# Nanobody variants against a bacterial integron gene cassette protein

Target, integron gene cassette protein: MNQAIHFKTSMFDVSKEKENPINPIYGLSLLEWLRKKLEGRIDITEPDAEDWGWFSELEYEGNNYLIGACAFFEKGDDSTSEIEWVFQVHKHRNLKEKLFGQNKMTDSDGCFLFFKGLFDQEPGIKEVGVA

Starting nanobody, numbered sequentially along its chain: EVKLVESGGGLVQPGGSLRLSCAASGFHFLIPRAAWYRQTPGKQRDLVADIALLGRTNYGDSVKGRFTISRDNTKNTVYLQMNSLKPEDTAVYYCTANPNPNVVRPSPAVSWGQGTQVTVSS

Predicted complex (target, then binder):
Amino acid sequence: MNQAIHFKTSMFDVSKEKENPINPIYGLSLLEWLRKKLEGRIDITEPDAEDWGWFSELEYEGNNYLIGACAFFEKGDDSTSEIEWVFQVHKHRNLKEKLFGQNKMTDSDGCFLFFKGLFDQEPGIKEVGVA
Amino acid sequence: EVKLVESGGGLVQPGGSLRLSCAASGFHFLIPRAAWYRQTPGKQRDLVADIALLGRTNYGDSVKGRFTISRDNTKNTVYLQMNSLKPEDTAVYYCTANPNPNVVRPSPAVSWGQGTQVTVSS
Repeated sequence: MNQAIHFKTSMFDVSKEKENPINPIYGLSLLEWLRKKLEGRIDITEPDAEDWGWFSELEYEGNNYLIGACAFFEKGDDSTSEIEWVFQVHKHRNLKEKLFGQNKMTDSDGCFLFFKGLFDQEPGIKEVGVA
Repeated sequence: EVKLVESGGGLVQPGGSLRLSCAASGFHFLIPRAAWYRQTPGKQRDLVADIALLGRTNYGDSVKGRFTISRDNTKNTVYLQMNSLKPEDTAVYYCTANPNPNVVRPSPAVSWGQGTQVTVSS
């Protein structure tokens, strides 16, 4: 089952991001861009940081999701070049759904496909794939 | 908090096989880059193999052709298939998870498992 989308883009200068206060992981730019781009269509929470990266939350077609973004970037890399990105979608399930194996995330998930399609259509985003 | 649990270690004869598993929990997403390291007493940890989320792999010279790293994204689990085992493969094997997909080497962001002992007796 795929829940990750990868692509390349030079749309973001990740060296200018607010630093993740826990670990040196970059990804905030993509989530902020998505939140602005989808304003009025999908309510995406303001991005927040964890030890594993940057994330936001959203509701899509009656389900709750966590989305995460990570740039293939280390401090000192050329932030003006084309950078590889990974975008991940995690479907929240309640306790009953988890115990009975119901409503599992699949690669045909509507939220996953929505973001896949969004990235496929963006002119500045290249080499979109799923993993 | 990311937690990694290794399993599958044990005692095996030279020429035998073992499959190590590393299950991740406390992490909602797939591990961006995972690796196996090994350590013998009194020595530094050596990279055995690593695998990125996109499937690209690297191997240490002494294990190429004998070991295979793989991942099952449905279980967020990483495996090390070890074939044609030799006495020099005896070590504690550690799984790592790096939230930065571009970095293989150890850093403060890397999570480590507790280790699993592999012993190849001759």

All structures and binding effects here are computed estimates that await experimental confirmation.

## Side chains of CDR1 and CDR3

Is the F29W design predicted to bind the target more strongly? No, it appears comparable, and the starting sequence remains the working design. In CDR1, binder Phe29 rests against target Trp52, Leu66, Ile67, Gly68, Gln88 and His90. Tryptophan keeps all but His90, so this partly hydrophobic patch seems to accept a larger ring without rewarding it.

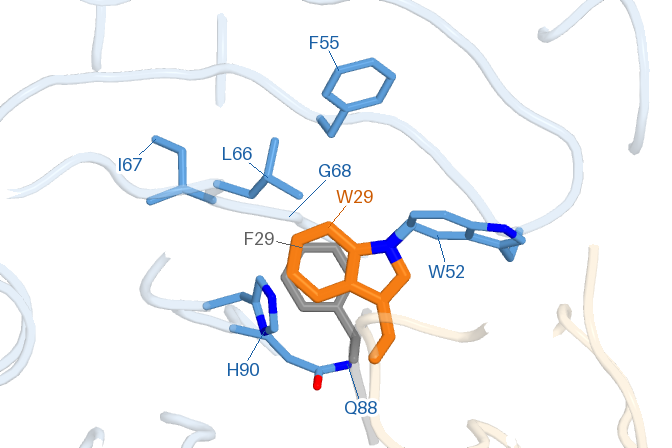
F29W, with the old side chain gray, the new one orange, and target residues including Trp52, Leu66 and His90 blue. Throughout, dashed lines are the polar contacts of just the one model drawn; the text goes by what most predictions agree on, which may be fewer bonds.

Does V103I represent an improvement? No, predicted binding is neither better nor worse, so valine stays. Either side chain at this CDR3 position lies against target Glu74, and the extra carbon finds no new partner.

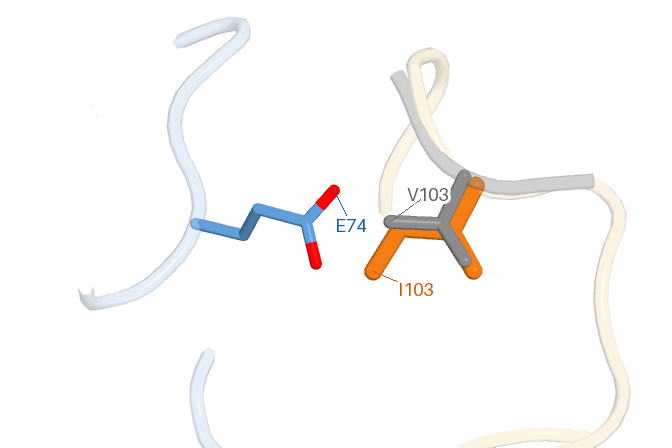
V103I beside target Glu74.

Do H28T, L30H and R105N reduce the binder's hold? Yes, the predicted hold is greatly reduced, and the mutations are dropped. Beforehand, binder His28 touches target Leu66 and His90, Leu30 makes a backbone hydrogen bond to target Gln88, and Arg105 forms a salt bridge with target Glu74. The mutant cannot be placed reliably on the target, so no new contacts explain the loss.

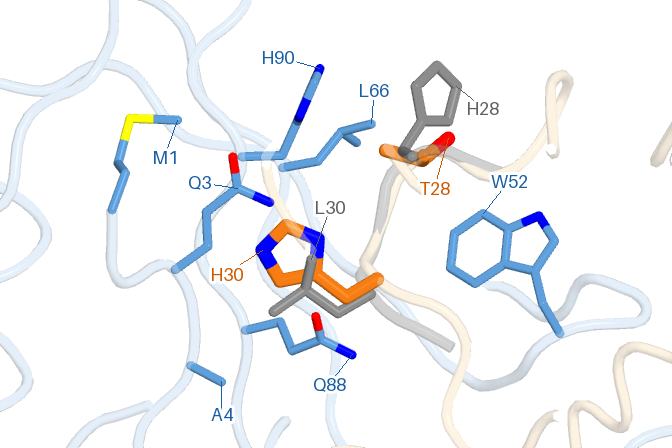
H28T and L30H near target Gln3, Leu66, Gln88 and His90.

If only gains in binding count, does N102R qualify? It does: predicted binding rises sharply, and this becomes the working design. In CDR3, Asn102 touches only target Phe72. Arginine extends along target Phe72, Phe73 and Glu74 and forms salt bridges with Glu74 and Asp77. Its long, positively charged side chain probably suits a loop that is both aromatic and acidic. Binder Asn100 also gains a hydrogen bond to the backbone of target Pro24.

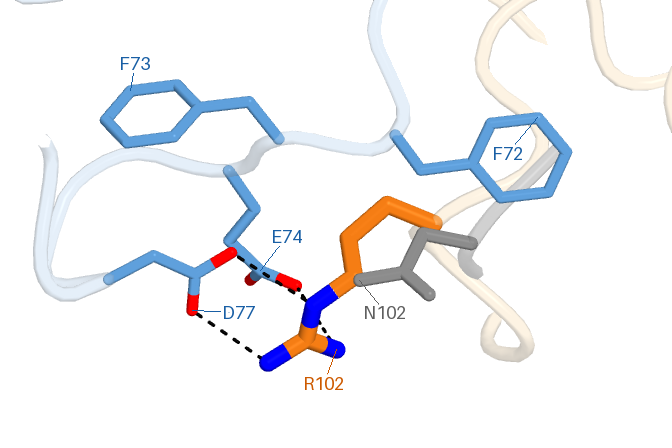
N102R with target Phe72, Phe73, Glu74 and Asp77.

## CDR3 and the target's loops

Is the design with L54V, P99L and N100Y predicted to bind more strongly? No, it appears far weaker and is set aside. In CDR2, Val54 keeps target His6 and adds Glu84, while in CDR3 Leu99 loses target Ile25. Tyr100 reaches target Asn23, Pro24 and Ile25 but gives up asparagine's hydrogen bonds to the target backbone, and binder Arg102 leaves target Phe72 and Phe73. The bulkier residues may unseat CDR3, though their effects cannot be separated.

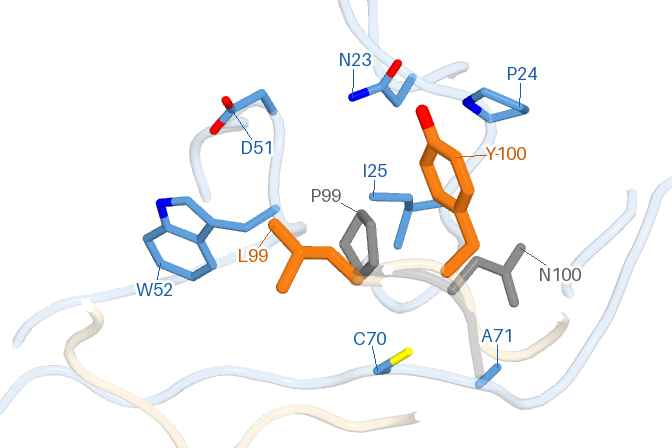
N100Y and P99L near target Asn23, Pro24, Ile25 and Trp52.

Do P101F and R102K together represent an improvement? No, they are a predicted regression, and neither is kept. Binder Phe101 retains proline's contacts with target Cys70 and Phe72 and adds Val86. Lys102 still pairs with target Asp77 but loses the salt bridge to Glu74. Arginine's broad charged tip may span the acids better, although removing the rigid proline could also matter.

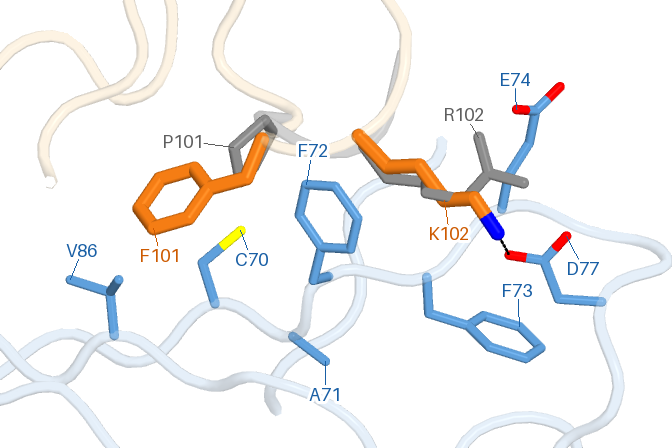
R102K and P101F with target Cys70, Phe72, Glu74, Asp77 and Val86.

Does V103A change how well the binder holds on? Yes, the modelled hold is reduced, so Val103 stays. Valine sits against target Glu74, whereas alanine hardly reaches it. Some nonpolar bulk seems useful here, even beside a charged residue.

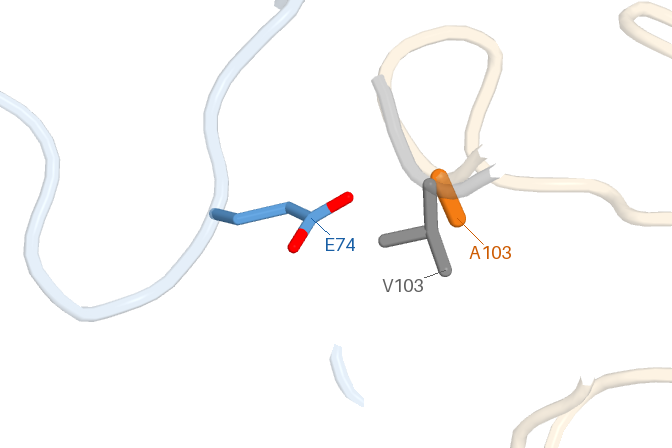
V103A beside target Glu74.

Would the design with L30S, N100M and R102L qualify as a gain? No, predicted binding falls steeply, and the working design stands. Methionine lacks the amide with which binder Asn100 bonds to the backbone of target Pro24 and Phe73, and leucine cannot replace the salt bridges of Arg102. Serine could in principle keep the backbone bond from position 30 to target Gln88. No dependable bound structure emerges, so these are chemical inferences only.

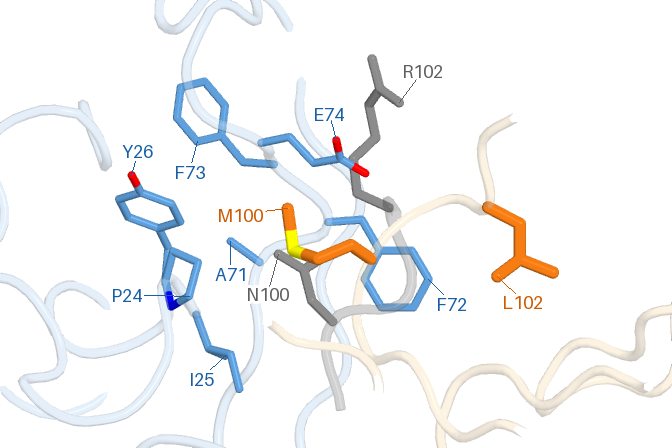
N100M and R102L near target Pro24, Phe72, Phe73 and Glu74.

## Around target Trp52

What is the verdict on F29H with R102H: tighter, looser or the same? Much looser, by prediction, so both are discarded. Binder His29 touches and hydrogen-bonds to target Trp52 but leaves the strand residues that phenylalanine covers. His102 makes no salt bridges, and the whole binder shifts, separating its His28 from target Leu66 and His90. Histidine may be too polar for the first site, and too short and weakly charged for the second.

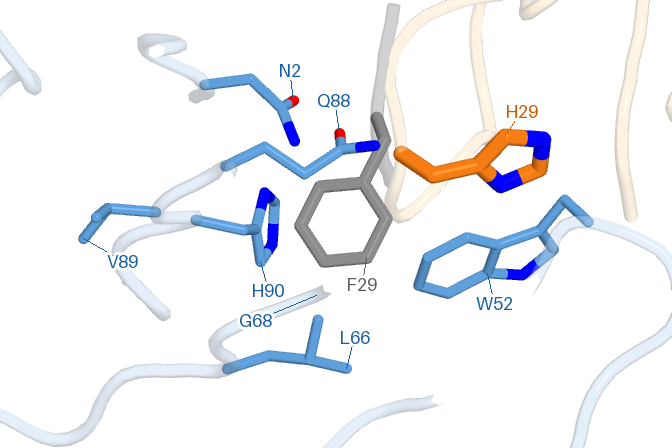
F29H with target Trp52, Leu66, Gly68, Gln88 and His90.

Is the design with P99M, R102V and P108S predicted to bind more strongly? No, it appears weaker and is not carried forward. Binder Met99 keeps proline's contacts with target Ile25 and Trp52, and Ser108 gives up only a glancing touch on target Asn23, which binder Ala109 also leaves. Val102 still meets target Phe72, Phe73 and Glu74 but has no charge. The missing salt bridges are a plausible cause, though not an isolated one.

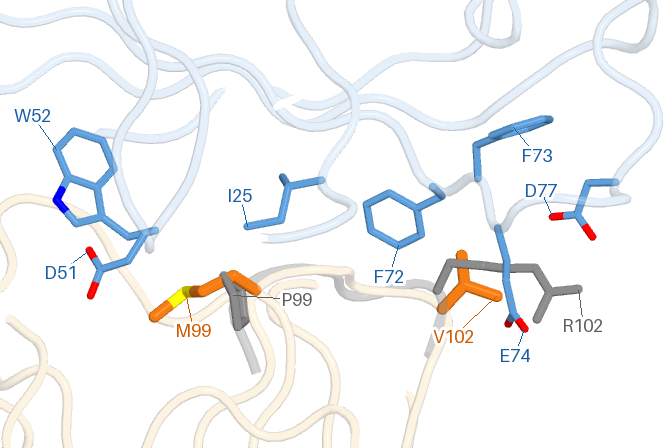
R102V and P99M near target Ile25, Trp52, Glu74 and Asp77.

Do H28P, L53I and V110Y represent an improvement? Yes, a predicted improvement, and all three join the working design. Binder Pro28 keeps histidine's contacts with target Leu66 and His90, including the backbone hydrogen bond, and trades the other bond to His90 for contact with Trp52. Ile53 settles against target Val86, where leucine only grazes the surface. Tyr110 touches target Asp51 and bonds to its backbone, whereas valine has no lasting partner. Any of these may contribute.

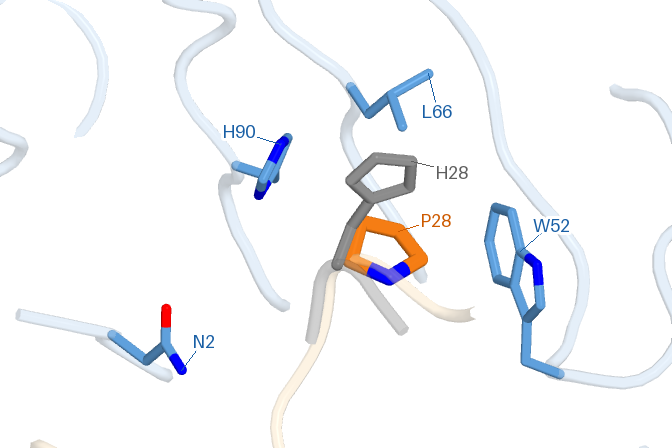
H28P with target Asn2, Trp52, Leu66 and His90.

What does F27A do to the binder's hold? The predicted hold is reduced, so alanine is not adopted. Binder Phe27 leans on target Trp52, while alanine makes no steady contact. In CDR3, Ser107 and Tyr110 also lose their hydrogen bonds to target Asn23 and Asp51, so the cost may extend beyond the mutated site.

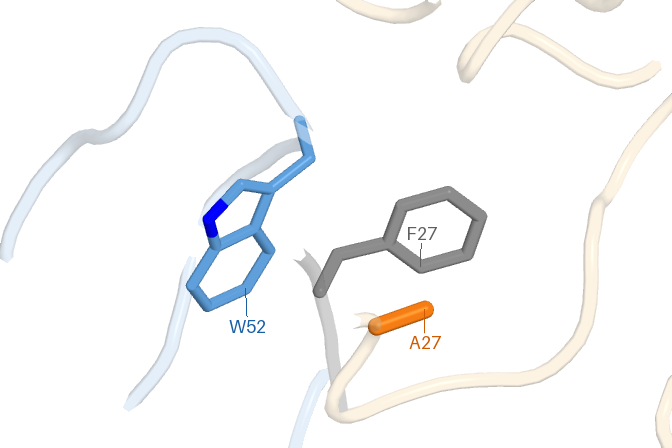
F27A beside target Trp52.

With room only for variants that improve binding, do P99F and R102W qualify? They do not: predicted binding goes down, and the working design is unchanged. Binder Phe99 keeps target Ile25 and Trp52 but loses Asn23. Trp102 lies against target Phe72 and Phe73, with a hydrogen bond to Asp77 in place of the salt bridges. Binder Tyr110 also leaves target Asp51. Added aromatic surface apparently does not make up for these losses.

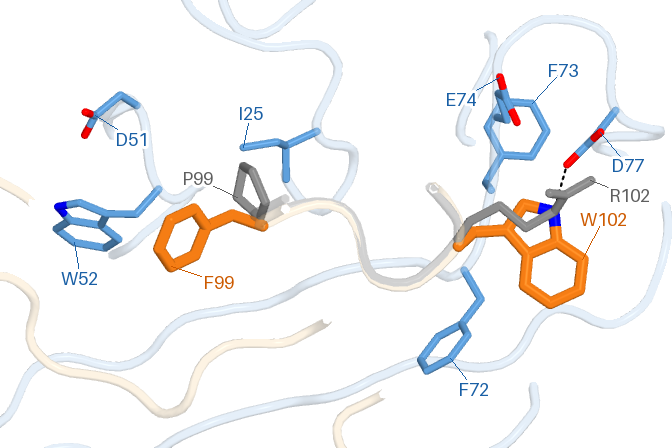
R102W and P99F near target Ile25, Trp52, Phe72, Phe73 and Asp77.

## Across the three CDRs

Do F27S and L54I make binding tighter, looser or the same? Tighter, by prediction, and both enter the working design. Binder Ser27 maintains the contact with target Trp52 that alanine loses, and Ile54 touches target His6 and Phe72 just as leucine does. Binder Phe29 additionally reaches target Phe55. With the mutated residues keeping their partners, the contacts do not reveal which mutation helps.

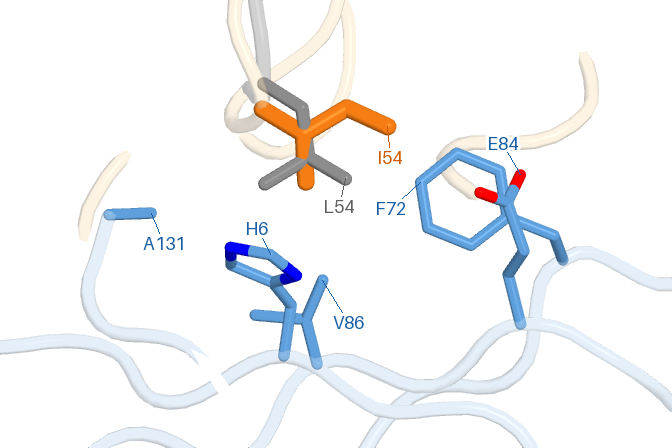
L54I with target His6, Phe72, Glu84 and Val86.

Is the design with S27F, R102Y and R105G predicted to bind more strongly? No, it appears far weaker and is dropped. Binder Phe27 still meets target Trp52, and Tyr102 still covers target Phe72, Phe73 and Glu74. However, tyrosine forms no salt bridges, and Gly105 loses its link to target Glu74. Stripping positive charge from beside the acidic loop is the likeliest explanation, though binder Val2, Phe29 and Pro32 also lose contacts.

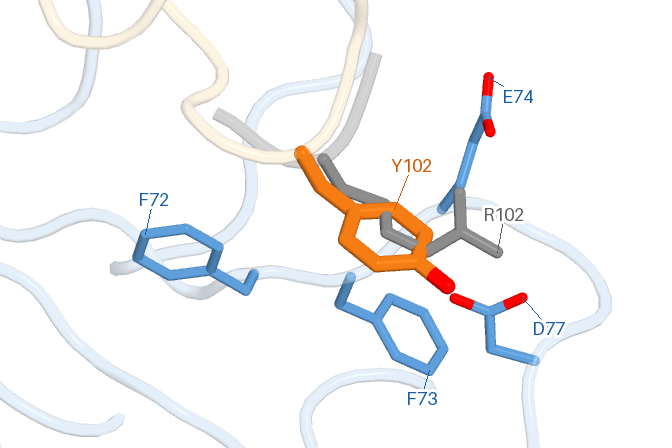
R102Y with target Phe72, Phe73, Glu74 and Asp77.

Do P28S, L30H and P101F represent an improvement? No, they are a large predicted regression, and none is kept. Binder Ser28 loses target Trp52 and Leu66, while His30 preserves the backbone bond to target Gln88. Phe101 touches target Glu74 instead of Cys70, Ala71 and Phe72. The prolines may supply both a close fit and a stable loop shape, but neither is tested alone.

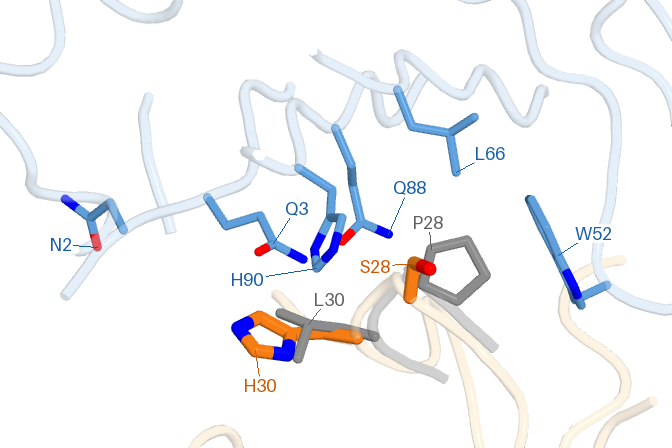
P28S and L30H near target Gln3, Trp52, Leu66, Gln88 and His90.

Do S27F and I54T reduce the binder's hold? No, the predicted hold is about the same, and the working design stays. Binder Phe27 keeps target Trp52, and Thr54 keeps target His6 and Phe72. Threonine branches near the backbone as isoleucine does, which may let it fill a similar space. Contacts lost elsewhere, including binder Phe29 with target Phe55, bring no evident net cost.

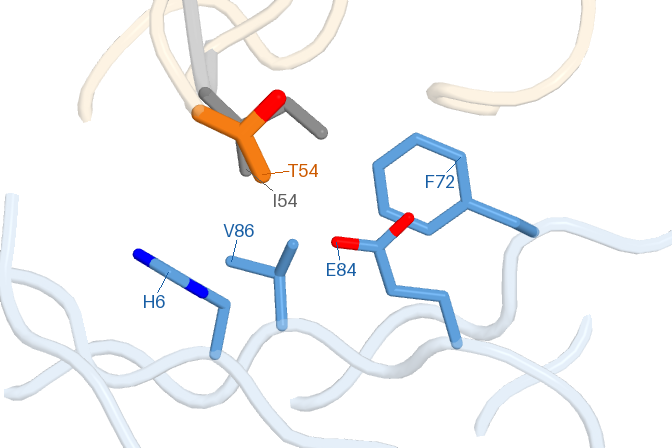
I54T with target His6, Phe72, Glu84 and Val86.

Does V103R qualify as a gain in binding? It does not: predicted binding goes down, and valine is retained. Arginine keeps the contact with target Glu74 and adds a salt bridge to it. Yet binder Pro99 and Ser107 lose their links to target Asn23, and Tyr110 loses its bond to target Asp51. With binder Arg102 and Arg105 already engaging that glutamate, another arginine may disturb CDR3 more than it helps.

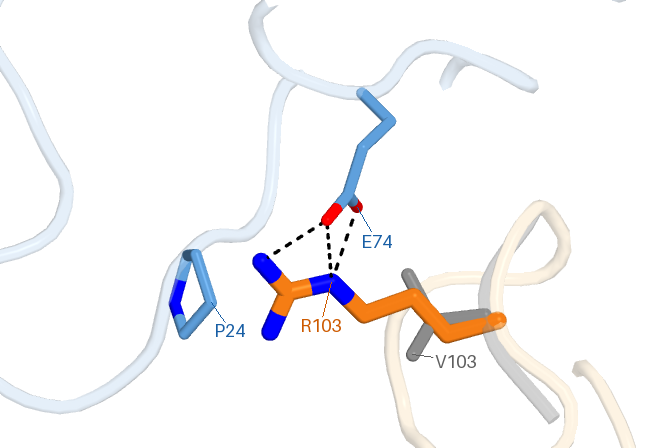
V103R with target Pro24 and Glu74.

## The whole interface

The best design overall carries F27S, H28P, L53I, L54I, N102R and V110Y. It is predicted to bind far better than the starting nanobody, and its interface is modelled with confidence.

Final nanobody: EVKLVESGGGLVQPGGSLRLSCAASGSPFLIPRAAWYRQTPGKQRDLVADIAIIGRTNYGDSVKGRFTISRDNTKNTVYLQMNSLKPEDTAVYYCTANPNPRVVRPSPAYSWGQGTQVTVSS

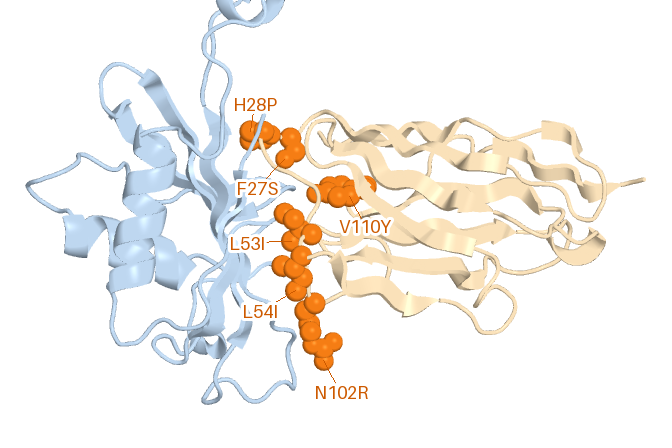
The final complex, with the target pale blue, the binder pale orange, and side chains that differ from the start as orange spheres.

The predictions most clearly favor arginine at binder position 102, lying along target Phe72 and Phe73 and pairing with Glu74 and Asp77. Around it, they favor a medium-sized nonpolar residue at 103. They also support keeping Asn100 for its bonds to the target backbone, Arg105 for its charge, and prolines at 99 and 101, although that evidence comes from combined mutations.

In CDR1, the favored designs place a hydrophobic aromatic ring at 29 against target Trp52 and the neighboring strands, with proline at 28. Position 27 appears to need contact with Trp52, which either serine or phenylalanine provides. In CDR2, they have isoleucine at 53 against target Val86, and isoleucine or threonine at 54 against target His6 and Phe72. Binder Tyr110 extends the interface to target Asp51.

The predictions argue against removing the positive charges facing the acidic loop, adding another at 103, or trimming 27 or 103 to alanine. Combinations that put bulky residues at 99 to 101 also fare poorly, even when they create new contacts.